# Fitting a minibinder to a VapC family toxin

A methionine sits on a helix of the target, a type II toxin-antitoxin system VapC family toxin from a Chloroflexota bacterium. A phenylalanine and leucines lie beside it, with acidic residues nearby.

Target sequence: MTEIPARVIDASVAGAIVFREPRRPEALSLVRRVRIFAPNLLPYELVSIARTKTVREPDTAADVALFLSTALDEIDVILVPVDFSETLRLALETGLSTYDASYLFVSLMLDAPLVTFDNRLKQAHDALA

Starting minibinder, 76 residues: MSEFIKLLKEFAKEKLGLDLDSISEEELEEFERNYLQNPYEQFKKIFEKLGVPLTVEDFKITNRGFRKFIREEEKR

Modelled complex:
């Protein structure tokens, strides 16, 4: 069977790719030849990251806006809904924010590894895997 | 009754200790129609009807088991 493996990514990995961060090559290698999933929240987190980058480095505003405008074309991510009560339960159990817990929920629901650069989220995933 | 629903009932009884005879045929047919697109919601609905909690972690194990159960039947 030659099924393509599934992976879940969070905003740290997607942001590295979209905004050309130093870890972009690592991020690309981690999602090469996989089906990419994320909760519906991901695009809103990319907008939030774009805002933060623009505020901190105003000279990059034009580049950040361009990268954000093409983000969904560059990443072929399948966006999925989350179970609100289970996401809340996971957040309370792990101490994660509800936004971070949504990535954990999708990883568990799809039985797919979570790819993240966030150590706290990675530790929570590994404890429950 | 379809082969899928028969296997689901057998899996629930043998592997989960759950009796699905109290679940209506219409609800089991809905499960079969929607399972491939959203297995989490289908198992969640059944467990809620039985009054049995289902965390997403337990769903992961349950769904793995069900897919393995079906595969073993297909090998015959």
């Amino acid at each position: 069977m030659t099924e393509i493996p599934a992976r879940v990514i969070d905003a740290s990995v997607a942001g590295a790719i979209v905004f050309r961060e130093p870890r972009r090559p690592e991020a690309l290698s981690l999602v090469r030849r996989v089906r990419i999933f994320a909760p519906n929240l991901l695009p809103y987190e990319l907008v939030s990251i774009a805002r933060t980058k623009t505020v901190r480095e105003p000279d990059t505003a034009a580049d950040v806006a361009l990268f954000l405008s093409t983000a969904l074309d560059e990443i072929d991510v399948i966006l999925v809904p989350v179970d609100f009560s289970e996401t809340l339960r996971l957040a309370l159990e792990t101490g994660l924010s509800t936004y971070d817990a949504s990535y954990l929920f999708v990883s568990l629901m799809l039985d797919a590894p979570l790819v993240t650069f966030d150590n706290r989220l990675k530790q929570a995933h590994d404890a429950l895997a | 009754m379809s082969e899928f629903i028969k296997l689901l009932k057998e899996f629930a009884k043998e592997k989960l200790g759950l009796d699905l005879d109290s679940i209506s045929e219409e609800e089991l047919e809905e499960f079969e129609r929607n399972y491939l697109q959203n297995p989490y919601e289908q198992f969640k609905k059944i467990f809620e009807k039985l009054g049995v909690p289902l965390t997403v972690e337990d769903f992961k194990i349950t769904n793995r088991g069900f897919r393995k159960f079906i595969r073993e039947e297909e090998k015959r």

The methionine is target M109. All structures and effects described here come from computation, and none from laboratory measurement. Every change is made in the binder, and each variant is compared with its parent, the best design up to that point.

## Y to R at position 40 and K to R at position 60

Binder Y40 lies against target F105 and M109 and hydrogen bonds to D83, while binder K60 touches target D111. The pair of changes is computed to be unfavorable. No reliable binding pose emerges. Losing the aromatic ring may be responsible, but the two effects cannot be separated here.

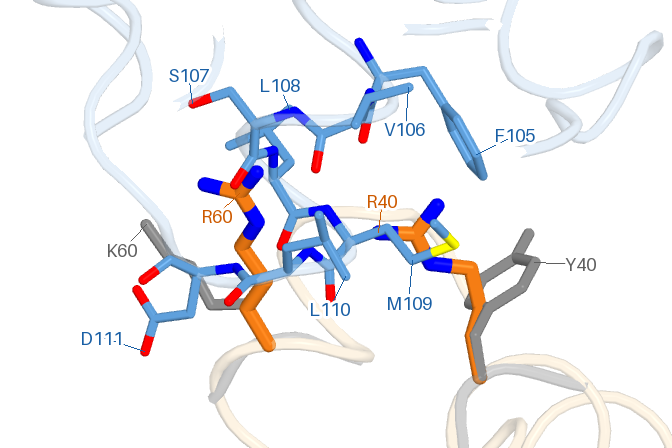
Y to R at position 40 and K to R at position 60, overlaid on the parent's pose, with old side chains gray, new ones orange and target residues F105 to D111 blue. In every panel, a dashed line is a polar contact in that particular model; the description keeps to bonds found in a majority of the models.

## V to F at position 56

Binder V56 contacts target F105, L108 and M109, and its backbone hydrogen bonds to E86. Phenylalanine is computed to be strongly favorable, and this variant becomes the parent.

The ring meets the same hydrophobic residues and rests against target E86 without the hydrogen bond. It probably fills this surface more completely than valine. The binder also shifts, bringing its L36 to target R35 and its P39 to target M109 and L110. Binder Y40 loses its hydrogen bond, T55 leaves target R89, and binder E57 moves away from the like charge of target E86.

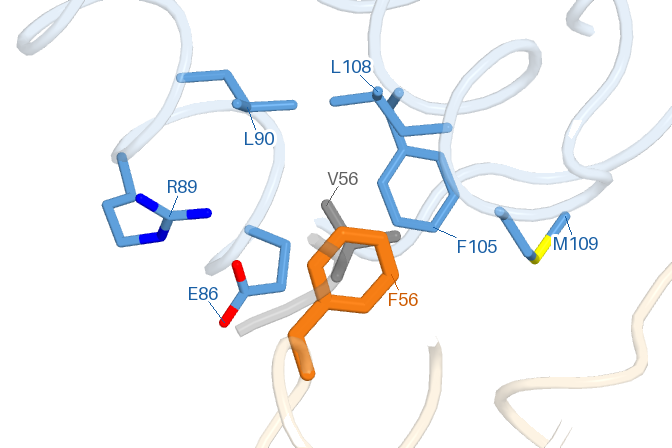
V to F at position 56, with target E86, F105, L108 and M109.

## N to Y at position 38

N38, in a binder loop, only grazes target P81 and M109. Tyrosine here is computed to be strongly unfavorable. The complex can no longer be modelled with confidence, perhaps because the loop has no room for a large ring.

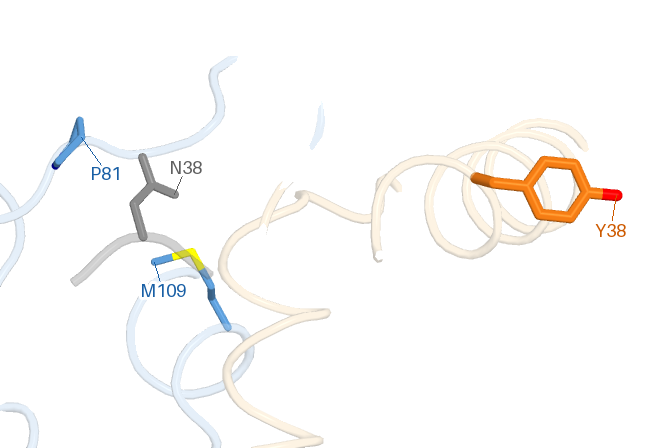
N to Y at position 38, overlaid on the parent's pose near target P81 and M109.

## Y to V at position 40

In the parent, Y40 spans target D83, E86, F105 and M109. The computed effect of valine is strongly unfavorable, and the binder's placement becomes uncertain. A short, branched side chain presumably cannot cover the same surface. Together with the arginine variant, this suggests that the site prefers a broad ring.

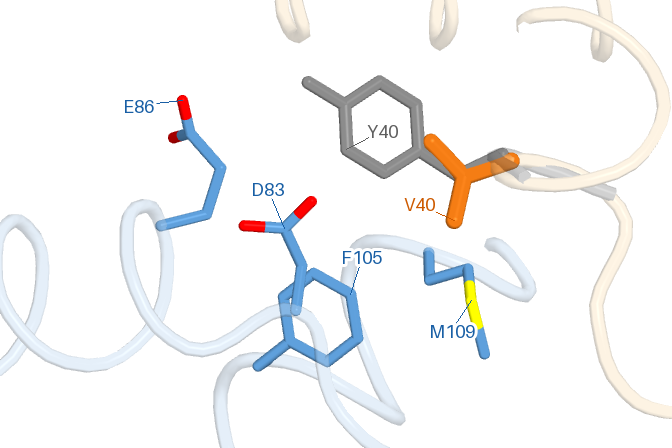
Y to V at position 40, with target D83, E86, F105 and M109.

## Q to T at position 37

Q37, in the binder's second helix, rests on target V80. The change is computed to be favorable and is carried forward. Threonine keeps that contact, while binder L36 parts from target R35. The contacts do not explain the gain.

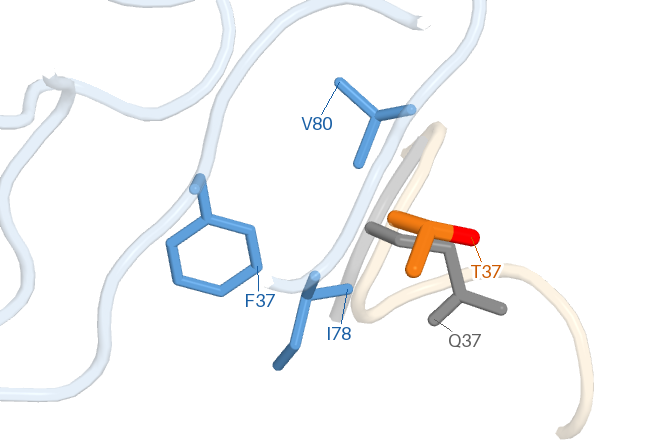
Q to T at position 37, with target F37, I78 and V80.

## T to Y at position 37

Tyrosine now replaces the threonine that touches target V80. The result is computed to be neutral, so the parent keeps T37. The ring reaches target I78 as well as V80, which suggests that there is room here but little reward for filling it.

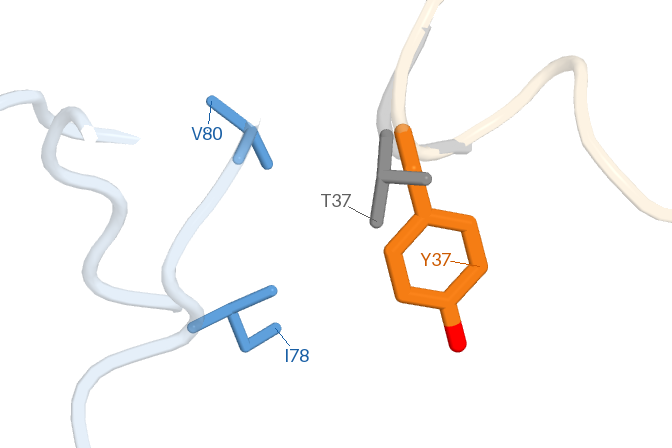
T to Y at position 37, with target I78 and V80.

## N to Y at position 63 and R to V at position 67

On the binder's fourth helix, N63 brushes target M109 and R67 forms a salt bridge with target D111. Together the changes are computed to be strongly unfavorable.

The binder adopts a different pose. Its Y63 contacts target V80, P81, F105, M109 and L110 and hydrogen bonds to the P81 backbone, while its V67 meets target V80. The rearrangement or the lost salt bridge may outweigh these additions: a well-packed residue does not guarantee a better interface overall.

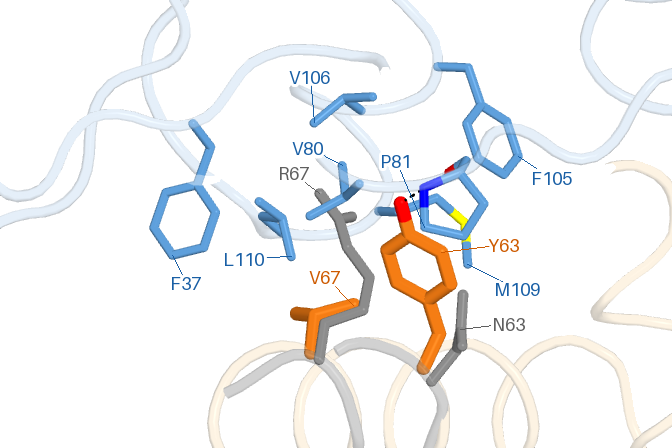
N to Y at position 63 and R to V at position 67, with the parent overlaid on the new pose near target V80, P81, F105, M109 and L110.

## F to W at position 59

Binder F59 presses on target M109 from the fourth helix. Enlarging it to tryptophan is computed to be unfavorable. The indole finds no partner beyond M109, so its extra bulk may simply be harder to accommodate.

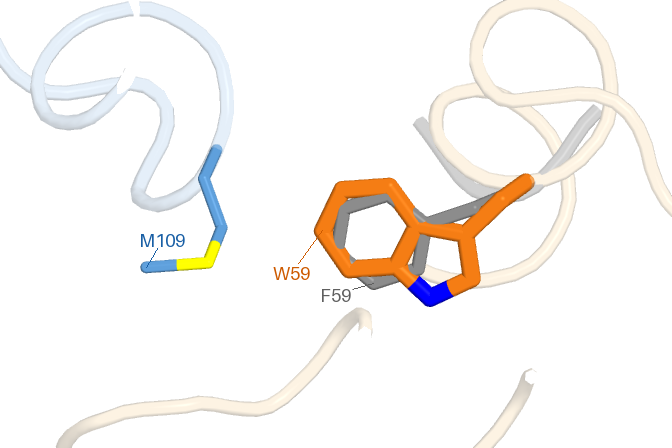
F to W at position 59, with target M109.

## N to S at position 38 and K to R at position 60

In this parent, N38 lies against target P81, and binder K60 only just reaches target L108. The combination is computed to be favorable, and both changes pass into the new parent.

Binder S38 makes only glancing contact with target M109, whereas R60 settles against target L108. A smaller loop residue may relieve crowding, and arginine may pack better than lysine, but neither change can be credited alone.

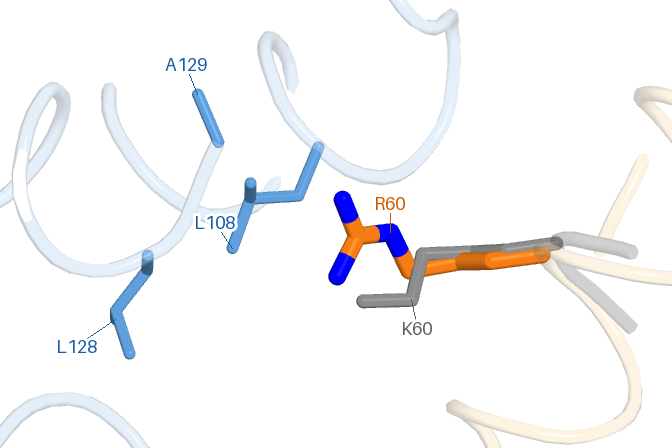
K to R at position 60, with target L108, L128 and A129.

## R to K at position 67

Binder R67 now donates a hydrogen bond to the backbone of target L110. Lysine is computed to make essentially no difference, and arginine stays. The new amino group forms the same bond, so either basic side chain appears adequate.

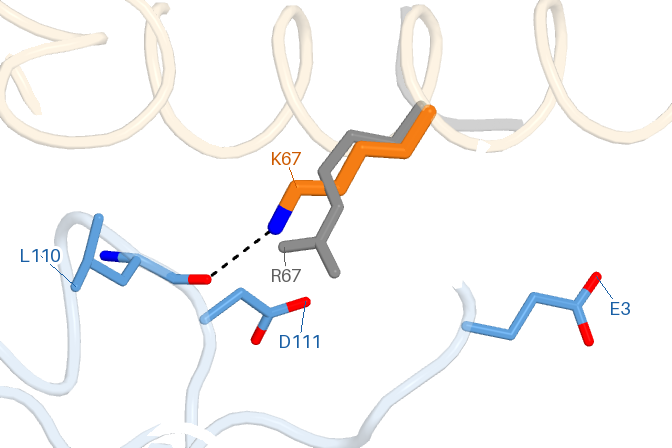
R to K at position 67, with target E3, L110 and D111.

## F to L at position 56

Binder F56 covers target E86, F105, L108 and M109. Exchanging it for leucine is computed to be unfavorable.

Leucine loses target L108 but restores the backbone hydrogen bond to E86. Binder R60 gains a hydrogen bond to the backbone of target L108 and a salt bridge with D111, while binder R64 loses its packing against D111. The added polar bonds apparently do not make up for the missing ring.

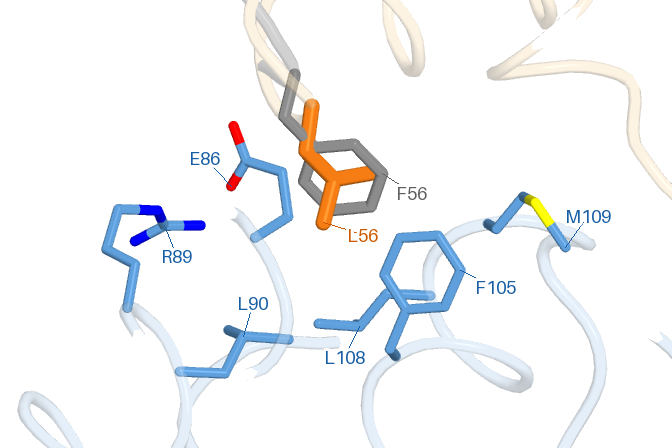
F to L at position 56, with target E86, F105, L108 and M109.

## R to M at position 60

Binder R60 lies along target L108. For methionine, the computed effect is unfavorable. The contact with L108 persists, so packing alone does not account for the result. Arginine's positive charge may be useful near acidic target residues such as D111.

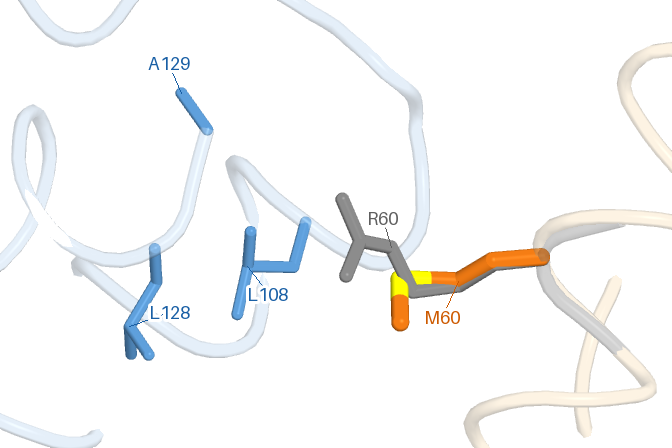
R to M at position 60, with target L108, L128 and A129.

## F to Y at position 56

This change adds a hydroxyl to the binder ring that sits on target E86, F105, L108 and M109. It is computed to be strongly unfavorable, and no dependable pose is found. The hydroxyl may clash, or be buried without a hydrogen bonding partner.

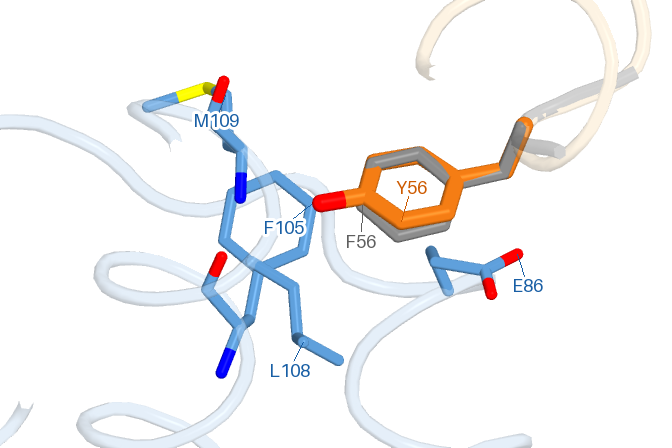
F to Y at position 56, overlaid on the parent's pose near target E86, F105, L108 and M109.

## L to E at position 36

L36, in the binder's second helix, touches target F37. Glutamate is computed to be about neutral and is not kept. It retains that contact and adds packing and a salt bridge with target R35. The cost of stripping water from the charges may cancel their attraction.

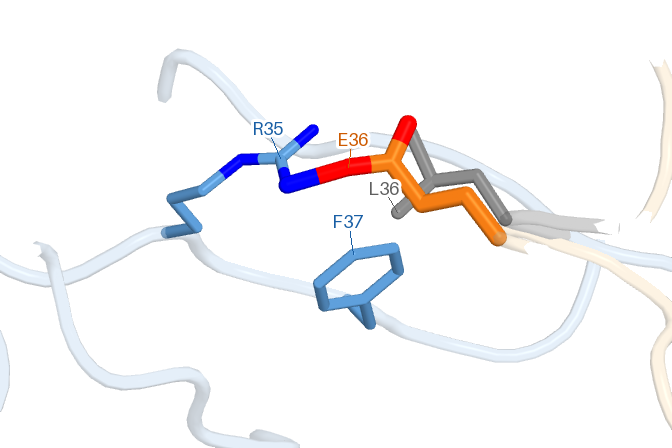
L to E at position 36, with target R35 and F37.

## F to V at position 56

The starting valine returns in place of the ring that contacts target E86, F105, L108 and M109. This reversal is computed to be strongly unfavorable.

Valine still touches the hydrophobic residues, but the pose shifts and starting contacts reappear, including the hydrogen bonds to target D83 and E86. Binder L36, T37 and P39 lose target F37, V80 and M109, respectively. Position 56 thus seems to govern how distant parts of the binder sit.

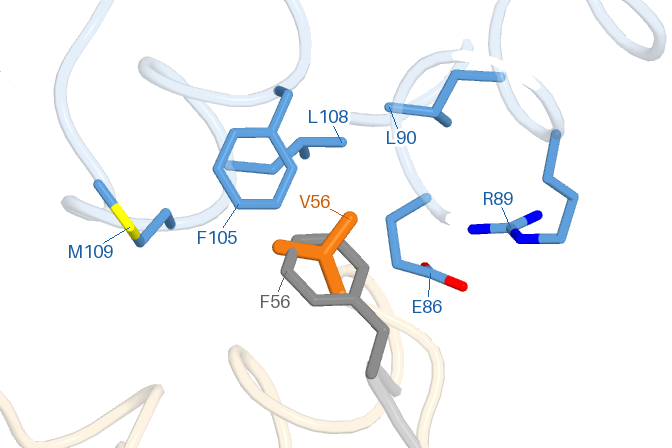
F to V at position 56, with target E86, F105, L108 and M109.

## F to N at position 56 and R to V at position 60

Binder F56 and R60 both touch target L108, and the ring also meets E86, F105 and M109. Replacing both is computed to be strongly unfavorable. The variant has no trustworthy pose. A small polar amide probably suits the hydrophobic patch poorly, although losing the arginine may also contribute.

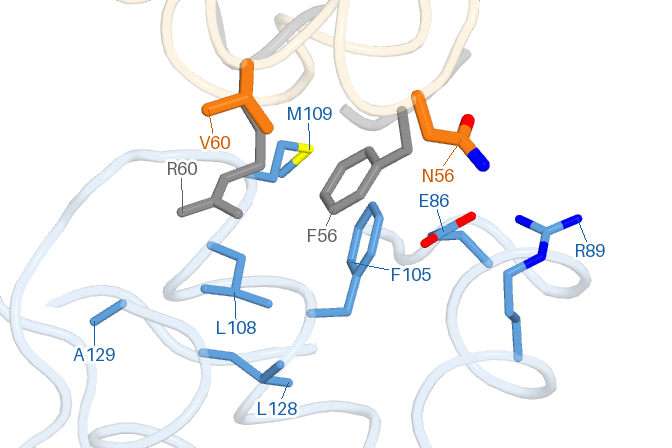
F to N at position 56 and R to V at position 60, overlaid on the parent's pose near target E86, F105, L108 and M109.

## T to L at position 37 and S to V at position 38

Binder T37 contacts target V80, and binder S38 skims target M109. The computed outcome is strongly unfavorable, with the pose left unresolved. Since position 37 accepts even tyrosine, the branched valine in the loop is the likelier cause, though neither change is tested alone.

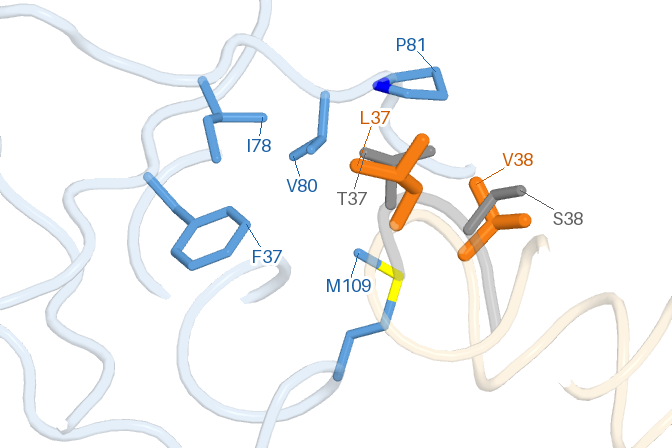
T to L at position 37 and S to V at position 38, with target V80, P81 and M109.

## The design with T37, S38, F56 and R60

The best design combines Q to T at position 37, N to S at position 38, V to F at position 56 and K to R at position 60. Relative to the start, this set is computed to be strongly favorable, and the interface is predicted with confidence.

Final sequence: MSEFIKLLKEFAKEKLGLDLDSISEEELEEFERNYLTSPYEQFKKIFEKLGVPLTFEDFRITNRGFRKFIREEEKR

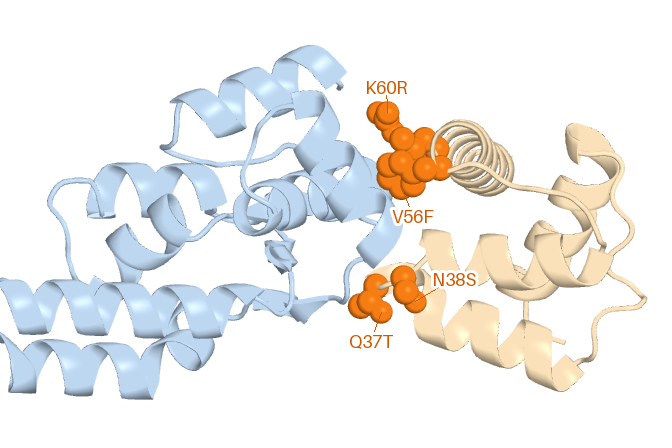
The whole final complex, with the target pale blue, the binder pale orange and side chains that differ from the start as orange spheres.

The predictions favor a binder that covers target F105, L108 and M109 with well-fitted aromatic rings: phenylalanine at position 56, tyrosine at 40 and phenylalanine at 59, supported by P39. Nearby, they favor threonine or tyrosine at 37 against target V80, and arginine at 60 together with serine at 38. Basic residues line the modelled rim, where binder K44 pairs with target D83, binder R64 pairs with target D111, and arginine or lysine at 67 bonds to the backbone of target L110.

The predictions disfavor smaller or more polar side chains at 56, loss of the ring at 40, tryptophan at 59, methionine at 60 and bulk in the loop at 38. Extra contacts at the edge bring little computed benefit compared with a close fit around the target's methionine.